# Redesigning a minibinder against a Paracoccus invasion associated locus B family protein

The target is an invasion associated locus B family protein from Paracoccus.

Target sequence: MKKLGRISIWVMCIALPASSLVTPKAHAWELGKAADSAWTAESSDGIRLRFSCSRGTGRLSMMLTDLSKGADLSAPLASIEASESLMLTIQLPDGRTSRKPIASFNEQGSVAAEIPAGSFDLEAFANGQSLILEDVGTARALFRSGMKGTGAARLAFSERCGI

Starting binder sequence: SEEEKKLQKILAKILAFIMKHKGDPEKAASFLQKQLKSLTLSEMKKLFEMFQKYVQSTPPPPGSPEKKILGKMLTRFENMVYLAEIKEEAKKK

Structure prediction before any mutation:
Amino acid sequence: MKKLGRISIWVMCIALPASSLVTPKAHAWELGKAADSAWTAESSDGIRLRFSCSRGTGRLSMMLTDLSKGADLSAPLASIEASESLMLTIQLPDGRTSRKPIASFNEQGSVAAEIPAGSFDLEAFANGQSLILEDVGTARALFRSGMKGTGAARLAFSERCGI
Amino acid sequence: SEEEKKLQKILAKILAFIMKHKGDPEKAASFLQKQLKSLTLSEMKKLFEMFQKYVQSTPPPPGSPEKKILGKMLTRFENMVYLAEIKEEAKKK
């Protein structure tokens, strides 16, 4: 009886730092940084949406990639009309929305876009609650997610890419 | 190194083609993609860093056709490296 109390206290002291480190970072957008580039990405239902930048471009790259077929990345997105008519909608916590029409193209079977940094609402991206990417022509939602972690991504884009 | 000499040769080809076709970004992107086909992912990443360094250090006037096409190709190159990374990850499964 008395030994369990001492063991519990000792284990709790040791576990406190590990407890903080083990807390899952569920549903946050992934973030990667290099000296002069940064990217952020989120996956939902085997579809990955990625935004990236490199210093010197003045642009934000968007890539929508279907990961569900393993190495055959072109097959599932081939049924999406890759059109110049996508709509990115960000819902803000205060009920406002930010909507960005996006011209897209095919990049090796993925849906891709180059977005001038000055035309992208980076503040809404940083502070948004949810994000939807739609094909305007079919009204299909291509991707939906929360936006936890996009604030850190916004800071990385400024720091590494100057946007 | 021998790898670095190989990649410098490829970089020179890519830059020459880009400069020759400044008005046709899709033709330049197709050439870039063709040059990357024979490279490993490690080589592609190193070549990307070399290209990025060139773009950042090159003094064409801001807004010039040369600076504009280099910026566009840097973005396309990054996309191609990313897709190559995705393919490599898929092969591990």

All structures and binding effects described here are predicted by computation, and none has been measured.

## 1. I86T

Replacing I86 with threonine in helix 4 of the binder leaves predicted binding essentially unchanged. The isoleucine rests against the target's loop residues L67 and L73, whereas the smaller threonine touches target L77. Exchanging one leucine surface for another may roughly balance out. The starting sequence remains the working design.

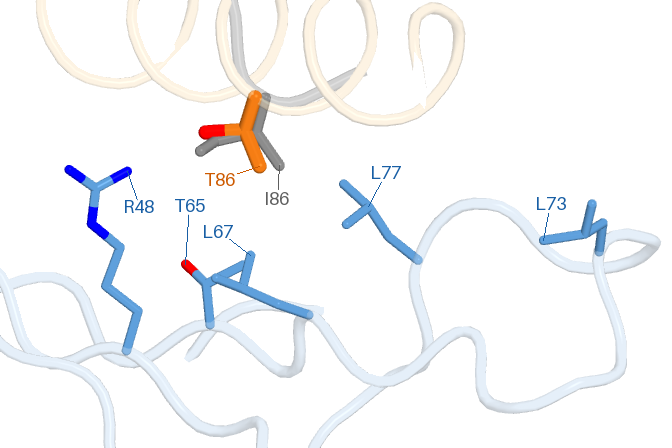
I86T beside target R48, T65, L67, L73 and L77, with the old side chain in gray, the new one in orange and target residues in blue. Dashes in these pictures mark polar contacts in a single prediction; a bond that most other predictions lack is treated as absent in the text.

## 2. K87E

With K87E, at the next position in helix 4, predicted affinity stays about the same. The lysine lies against target L73, while the glutamate meets target L77, which binder I86 now reaches too. Neither side chain at 87 forms a salt bridge with the target, which may be why reversing the charge matters so little. The replacement is not kept.

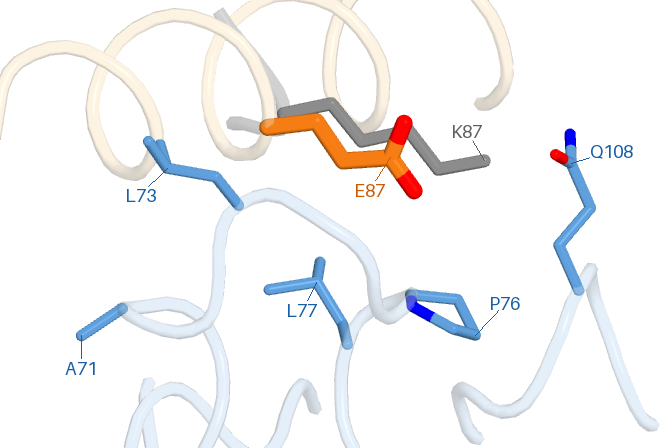
K87E with target A71, L73, P76, L77 and Q108.

## 3. N79W

Predicted affinity falls when N79, in helix 4, becomes tryptophan. The asparagine hydrogen-bonds to target S61 and E107 and sits against M63 and E107. Tryptophan keeps the bond to S61 and spreads farther across the target's strands, reaching F105, A112, A113 and E114, but loses the bond to E107. The broader contact apparently does not repay that loss or the cost of fitting a bulky ring. The working design keeps N79.

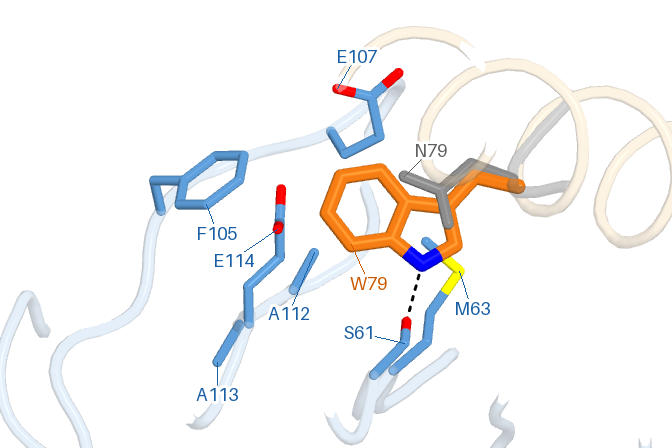
N79W, with the old binder laid onto the new pose, among target S61, M63, F105, E107 and A112 to E114.

## 4. K72H

The helix 4 replacement K72H makes predicted binding much stronger. Where lysine only grazes target E114, histidine hydrogen-bonds to it and lays its ring against target F105. Elsewhere, binder I86 gains contact with target L77, binder Q52 loses its hydrogen bond to the backbone of target D36, and binder L74 leaves target S54 and T57.

A histidine ring offers both a flat face and polar nitrogens, so it plausibly suits neighbouring aromatic and acidic residues better than a flexible lysine does. This variant becomes the working design.

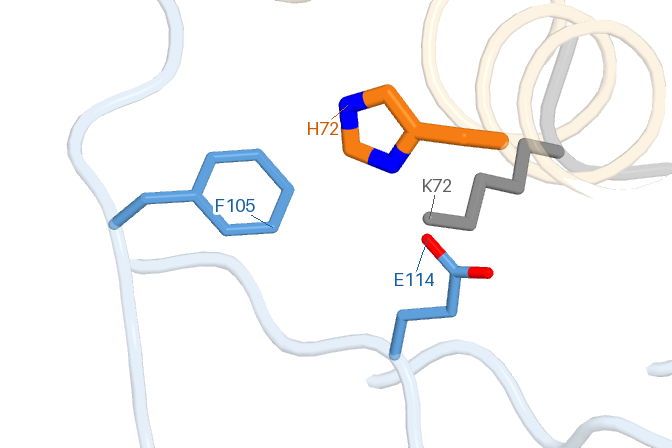
K72H next to target F105 and E114.

## 5. E78K

Reversing a helix 4 charge with E78K lowers predicted affinity. In the working design, the glutamate is only in marginal contact with target S52, S54 and S61, and the lysine just brushes S52. These faint contacts do not explain the decline. One possibility is that a positive side chain is unwelcome near target R50. E78 stays.

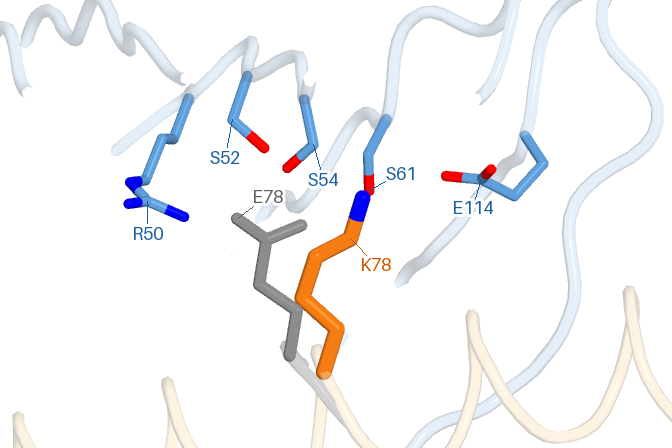
E78K with target R50, S52, S54, S61 and E114.

## 6. Q33S and L83H

This variant pairs Q33S in helix 2 with L83H in helix 4, and predicted binding is much weaker. Binder Q33 leans on target Q108, whereas the shorter serine has no lasting contact with the target. Histidine at 83 retains the leucine's contacts with target M63, E107 and Q108, adds L77, and hydrogen-bonds to Q108 and S110.

The new bonds may fail to offset the cost of removing water from a polar ring beside M63. The lost contact at 33 could also matter, and the effects cannot be separated. Neither replacement is carried forward.

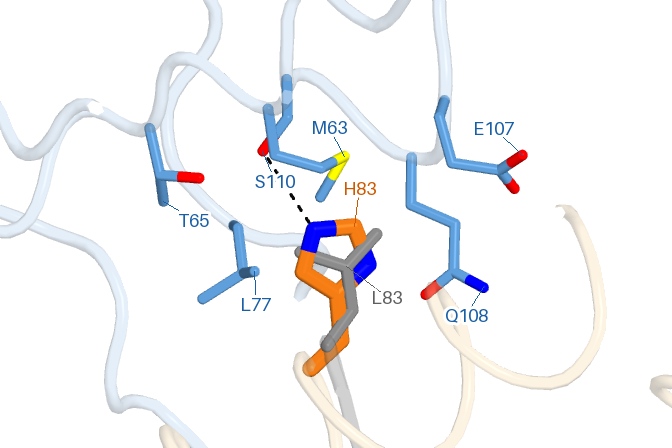
L83H among target M63, T65, L77, E107, Q108 and S110.

## 7. L83N and I86L

Predicted affinity falls sharply with L83N and I86L together in helix 4. Asparagine at 83 hydrogen-bonds to target Q108 and touches L77, but gives up the leucine's packing against M63, E107 and Q108. Leucine at 86 preserves the isoleucine's contacts with target L67 and L77 and adds T65. Binder L74 also regains target T57.

Since position 86 keeps its partners here and tolerates threonine in variant 1, lost packing at 83 is the likelier cause, although it is not tested alone. The working design does not change.

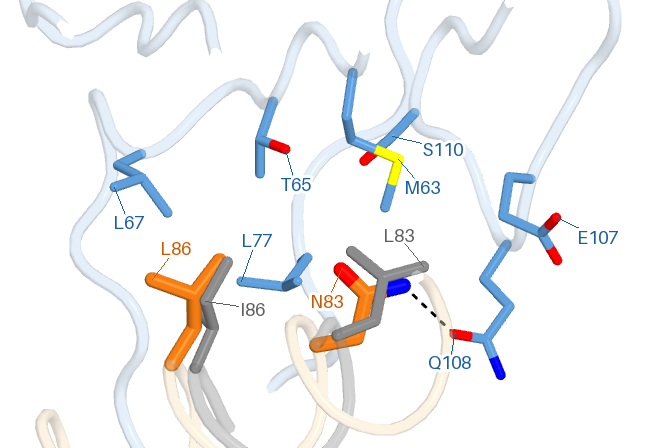
L83N and I86L with target M63, T65, L67, L77, E107, Q108 and S110.

## 8. T75P

Putting proline into helix 4 through T75P greatly reduces predicted binding. Proline still touches target E114, as threonine does, but the binder shifts on the target. The hydrogen bonds from binder H72 to target E114 and from binder N79 to target E107 disappear. Binder I86 also loses target L77, while binder K87 picks up target A71.

Proline lacks the backbone NH that a helix uses for hydrogen bonding, so a distorted helix could account for changes this widespread. T75 is retained.

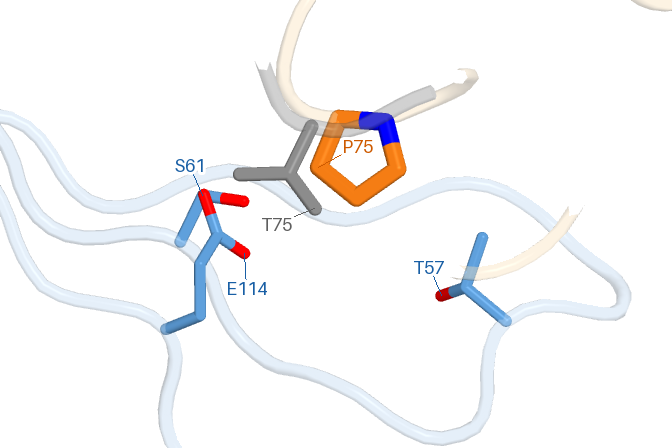
T75P near target T57, S61 and E114.

## 9. Q33Y and R76Q

Combining Q33Y in helix 2 with R76Q in helix 4 gives far lower predicted affinity. In the working design, Q33 touches target Q108, and R76 lies against target F105 and E107, forming a salt bridge with the latter. The variant cannot be placed reliably on the target, so its contacts are unknown. Neutral glutamine cannot make that salt bridge, which is a plausible cause, but the larger tyrosine may contribute. Both replacements are dropped.

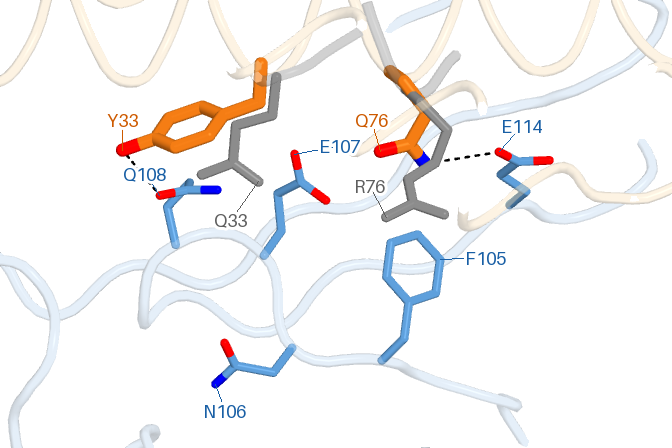
R76Q and Q33Y with target F105, N106, E107, Q108 and E114.

## 10. Q33L and Y82E

With Q33L in helix 2 and Y82E in helix 4, predicted affinity rises. Leucine at 33 maintains the contact with target Q108. Tyrosine at 82 hydrogen-bonds to target R48 and rests on R50 and M63; glutamate keeps that packing and forms salt bridges with R48 and R50. In addition, binder E78 gains a salt bridge to target R50, binder T75 a hydrogen bond to target S61, and binder L83 a contact with target T65.

Matching the target's arginines with negative charge is the most evident explanation, though neither replacement is tested separately. Both join K72H in the working design.

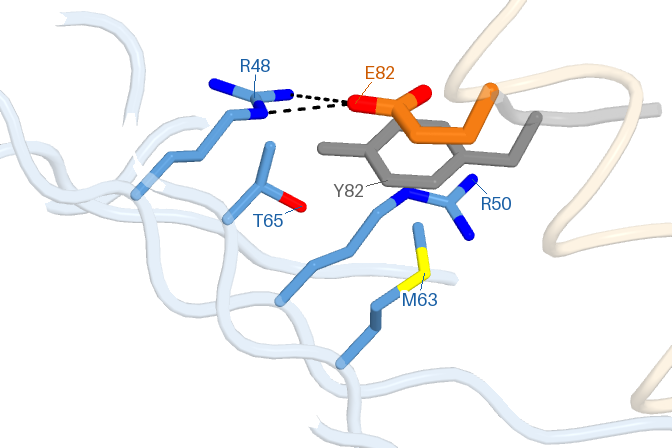
Y82E beside target R48, R50, M63 and T65.

## 11. Q52L and K87Q

Q52L in helix 3 and K87Q in helix 4 together make no appreciable difference to predicted binding. Binder Q52 hydrogen-bonds to target S54 in the working design, and leucine substitutes a packing contact with the same residue. Glutamine at 87 touches target L77 as lysine does. New hydrogen bonds link binder Q56 to the backbone of target R55, and the backbone of binder G71 to target R59. Gains and losses may cancel, and the variant is set aside.

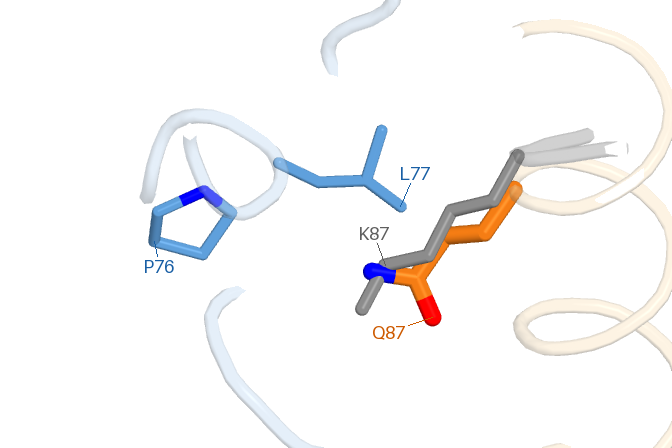
K87Q next to target P76 and L77.

## 12. G71E and K87W

The helix 4 pair G71E and K87W weakens predicted binding greatly. Neither glycine nor glutamate at 71 holds a persistent target contact. Tryptophan at 87 extends from the lysine's partner, target L77, to L67, A71, D72 and L73, and the binder changes position. Binder K37 and M44 now meet target S74 and L73, respectively.

In this arrangement, binder H72 loses its packing with target F105 and its bond to E114, binder Q52 loses its bond to target S54, and binder E78 approaches the like-charged target E114. The new loop contacts seem a poor trade for these disruptions, but this variant alone cannot show which replacement is responsible. Neither is kept.

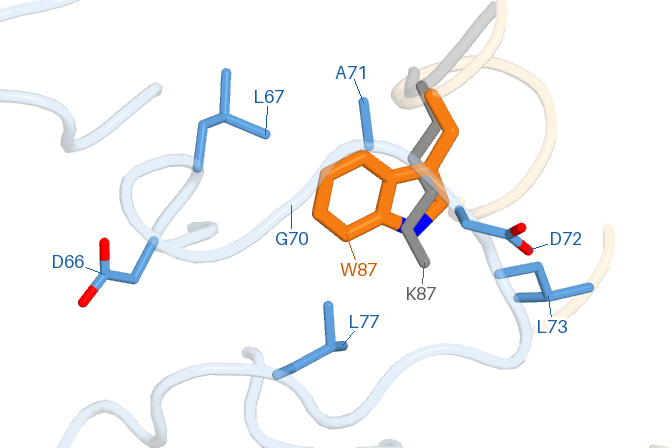
K87W, with the old binder laid onto the new pose, among target D66, L67, G70 to L73 and L77.

## 13. E78Q and L83F

Predicted affinity is much lower when helix 4 carries both E78Q and L83F. In the working design, E78 forms a salt bridge with target R50 and a hydrogen bond to S52, while L83 nestles among target M63, T65, L77, E107 and Q108. No dependable arrangement emerges for the variant, so any explanation is tentative. Glutamine removes the charge that pairs with R50, and phenylalanine may be too large or rigid for the leucine's space. E78 and L83 remain.

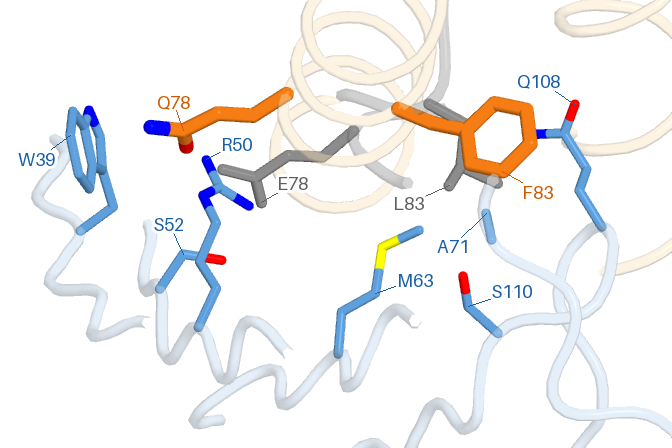
L83F and E78Q with target W39, R50, S52, M63, A71, Q108 and S110.

## 14. K87W

On its own, K87W leaves predicted affinity about level with the working design. Tryptophan touches target P76 in place of the lysine's L77. The backbone of binder G71 gains a hydrogen bond to target R59, and binder I86 loses target T65.

Because variant 12 starts from the same working design, its large decline points to G71E, either alone or in combination with the tryptophan. K87W is not adopted.

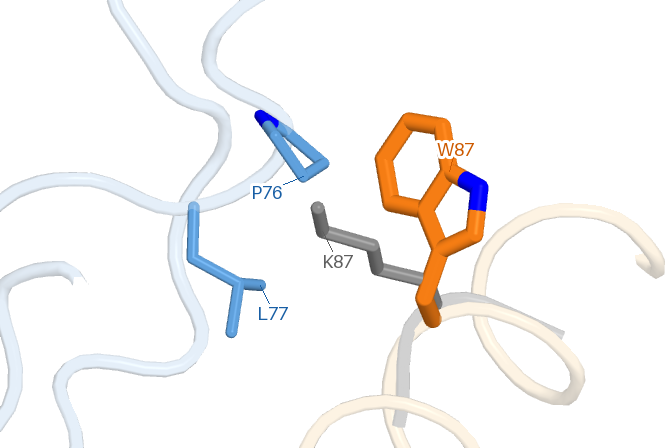
K87W beside target P76 and L77.

## 15. G71V

Predicted binding is improved by G71V in helix 4. Glycine has no stable contact with the target, whereas valine fits against target T57 and R59. Binder T75 switches its hydrogen bond from target S61 to R59, binder E78 bonds to target S61, and binder Q56 bonds to the backbone of target R55.

A compact nonpolar side chain appears to fill space that glycine leaves empty and that the longer, charged glutamate of variant 12 does not settle into. G71V enters the working design.

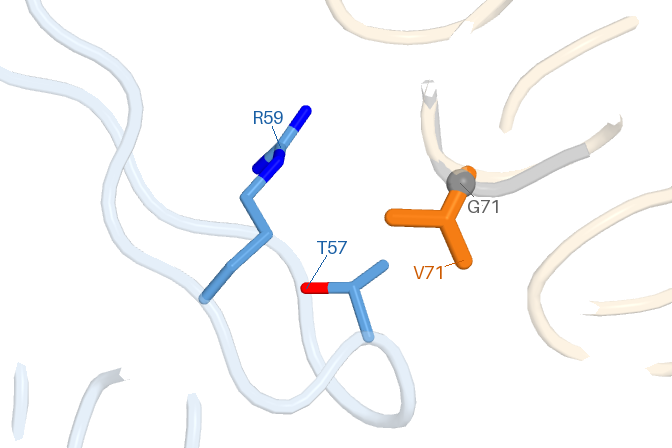
G71V with target T57 and R59.

## The final design

The best design overall carries Q33L, G71V, K72H and Y82E. Its predicted binding is much stronger than that of the starting design, and its interface is modelled with confidence.

Final binder sequence: SEEEKKLQKILAKILAFIMKHKGDPEKAASFLLKQLKSLTLSEMKKLFEMFQKYVQSTPPPPGSPEKKILVHMLTRFENMVELAEIKEEAKKK

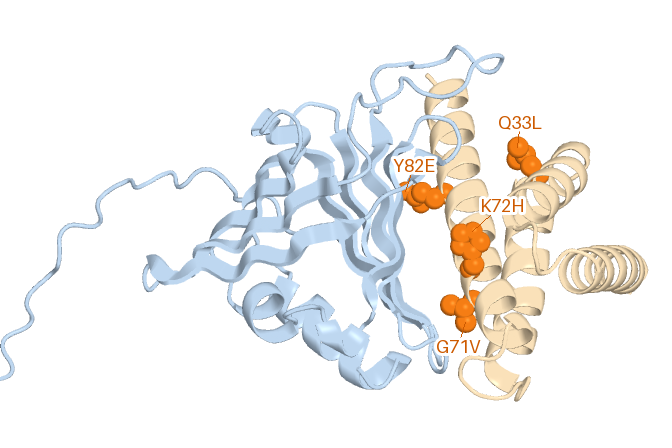
The whole final complex, with the target in pale blue, the binder in pale orange and the side chains that differ from the start as orange spheres.

## What this target wants from a binder

The predictions favor an interface carried by binder helix 4 lying against the target's strands. At one end, they favor a compact nonpolar residue at 71 against target T57 and R59, and histidine at 72 against target F105 and E114. In the middle, they support keeping T75, R76 and N79, which provide hydrogen bonds or a salt bridge to target R59, E107 and E114. Acidic residues at 78 and 82 complement the patch formed by target R48 and R50, and leucine at 83 suits the surface around target M63. The evidence for 76, 82 and 83 comes only from paired replacements, as does that for leucine at 33 against target Q108.

Binder positions 86 and 87, which face a target loop, are more forgiving. Threonine at 86 and glutamate, glutamine or tryptophan at 87 all occur in variants with little change in predicted binding.

The predictions disfavor proline at 75, lysine at 78 and tryptophan at 79. With less certainty, they also disfavor glutamate at 71, loss of charge at 76 or 78, and polar or aromatic residues at 83. Touching more of the target is not enough to raise predicted affinity, particularly when existing hydrogen bonds are lost or the helix is displaced.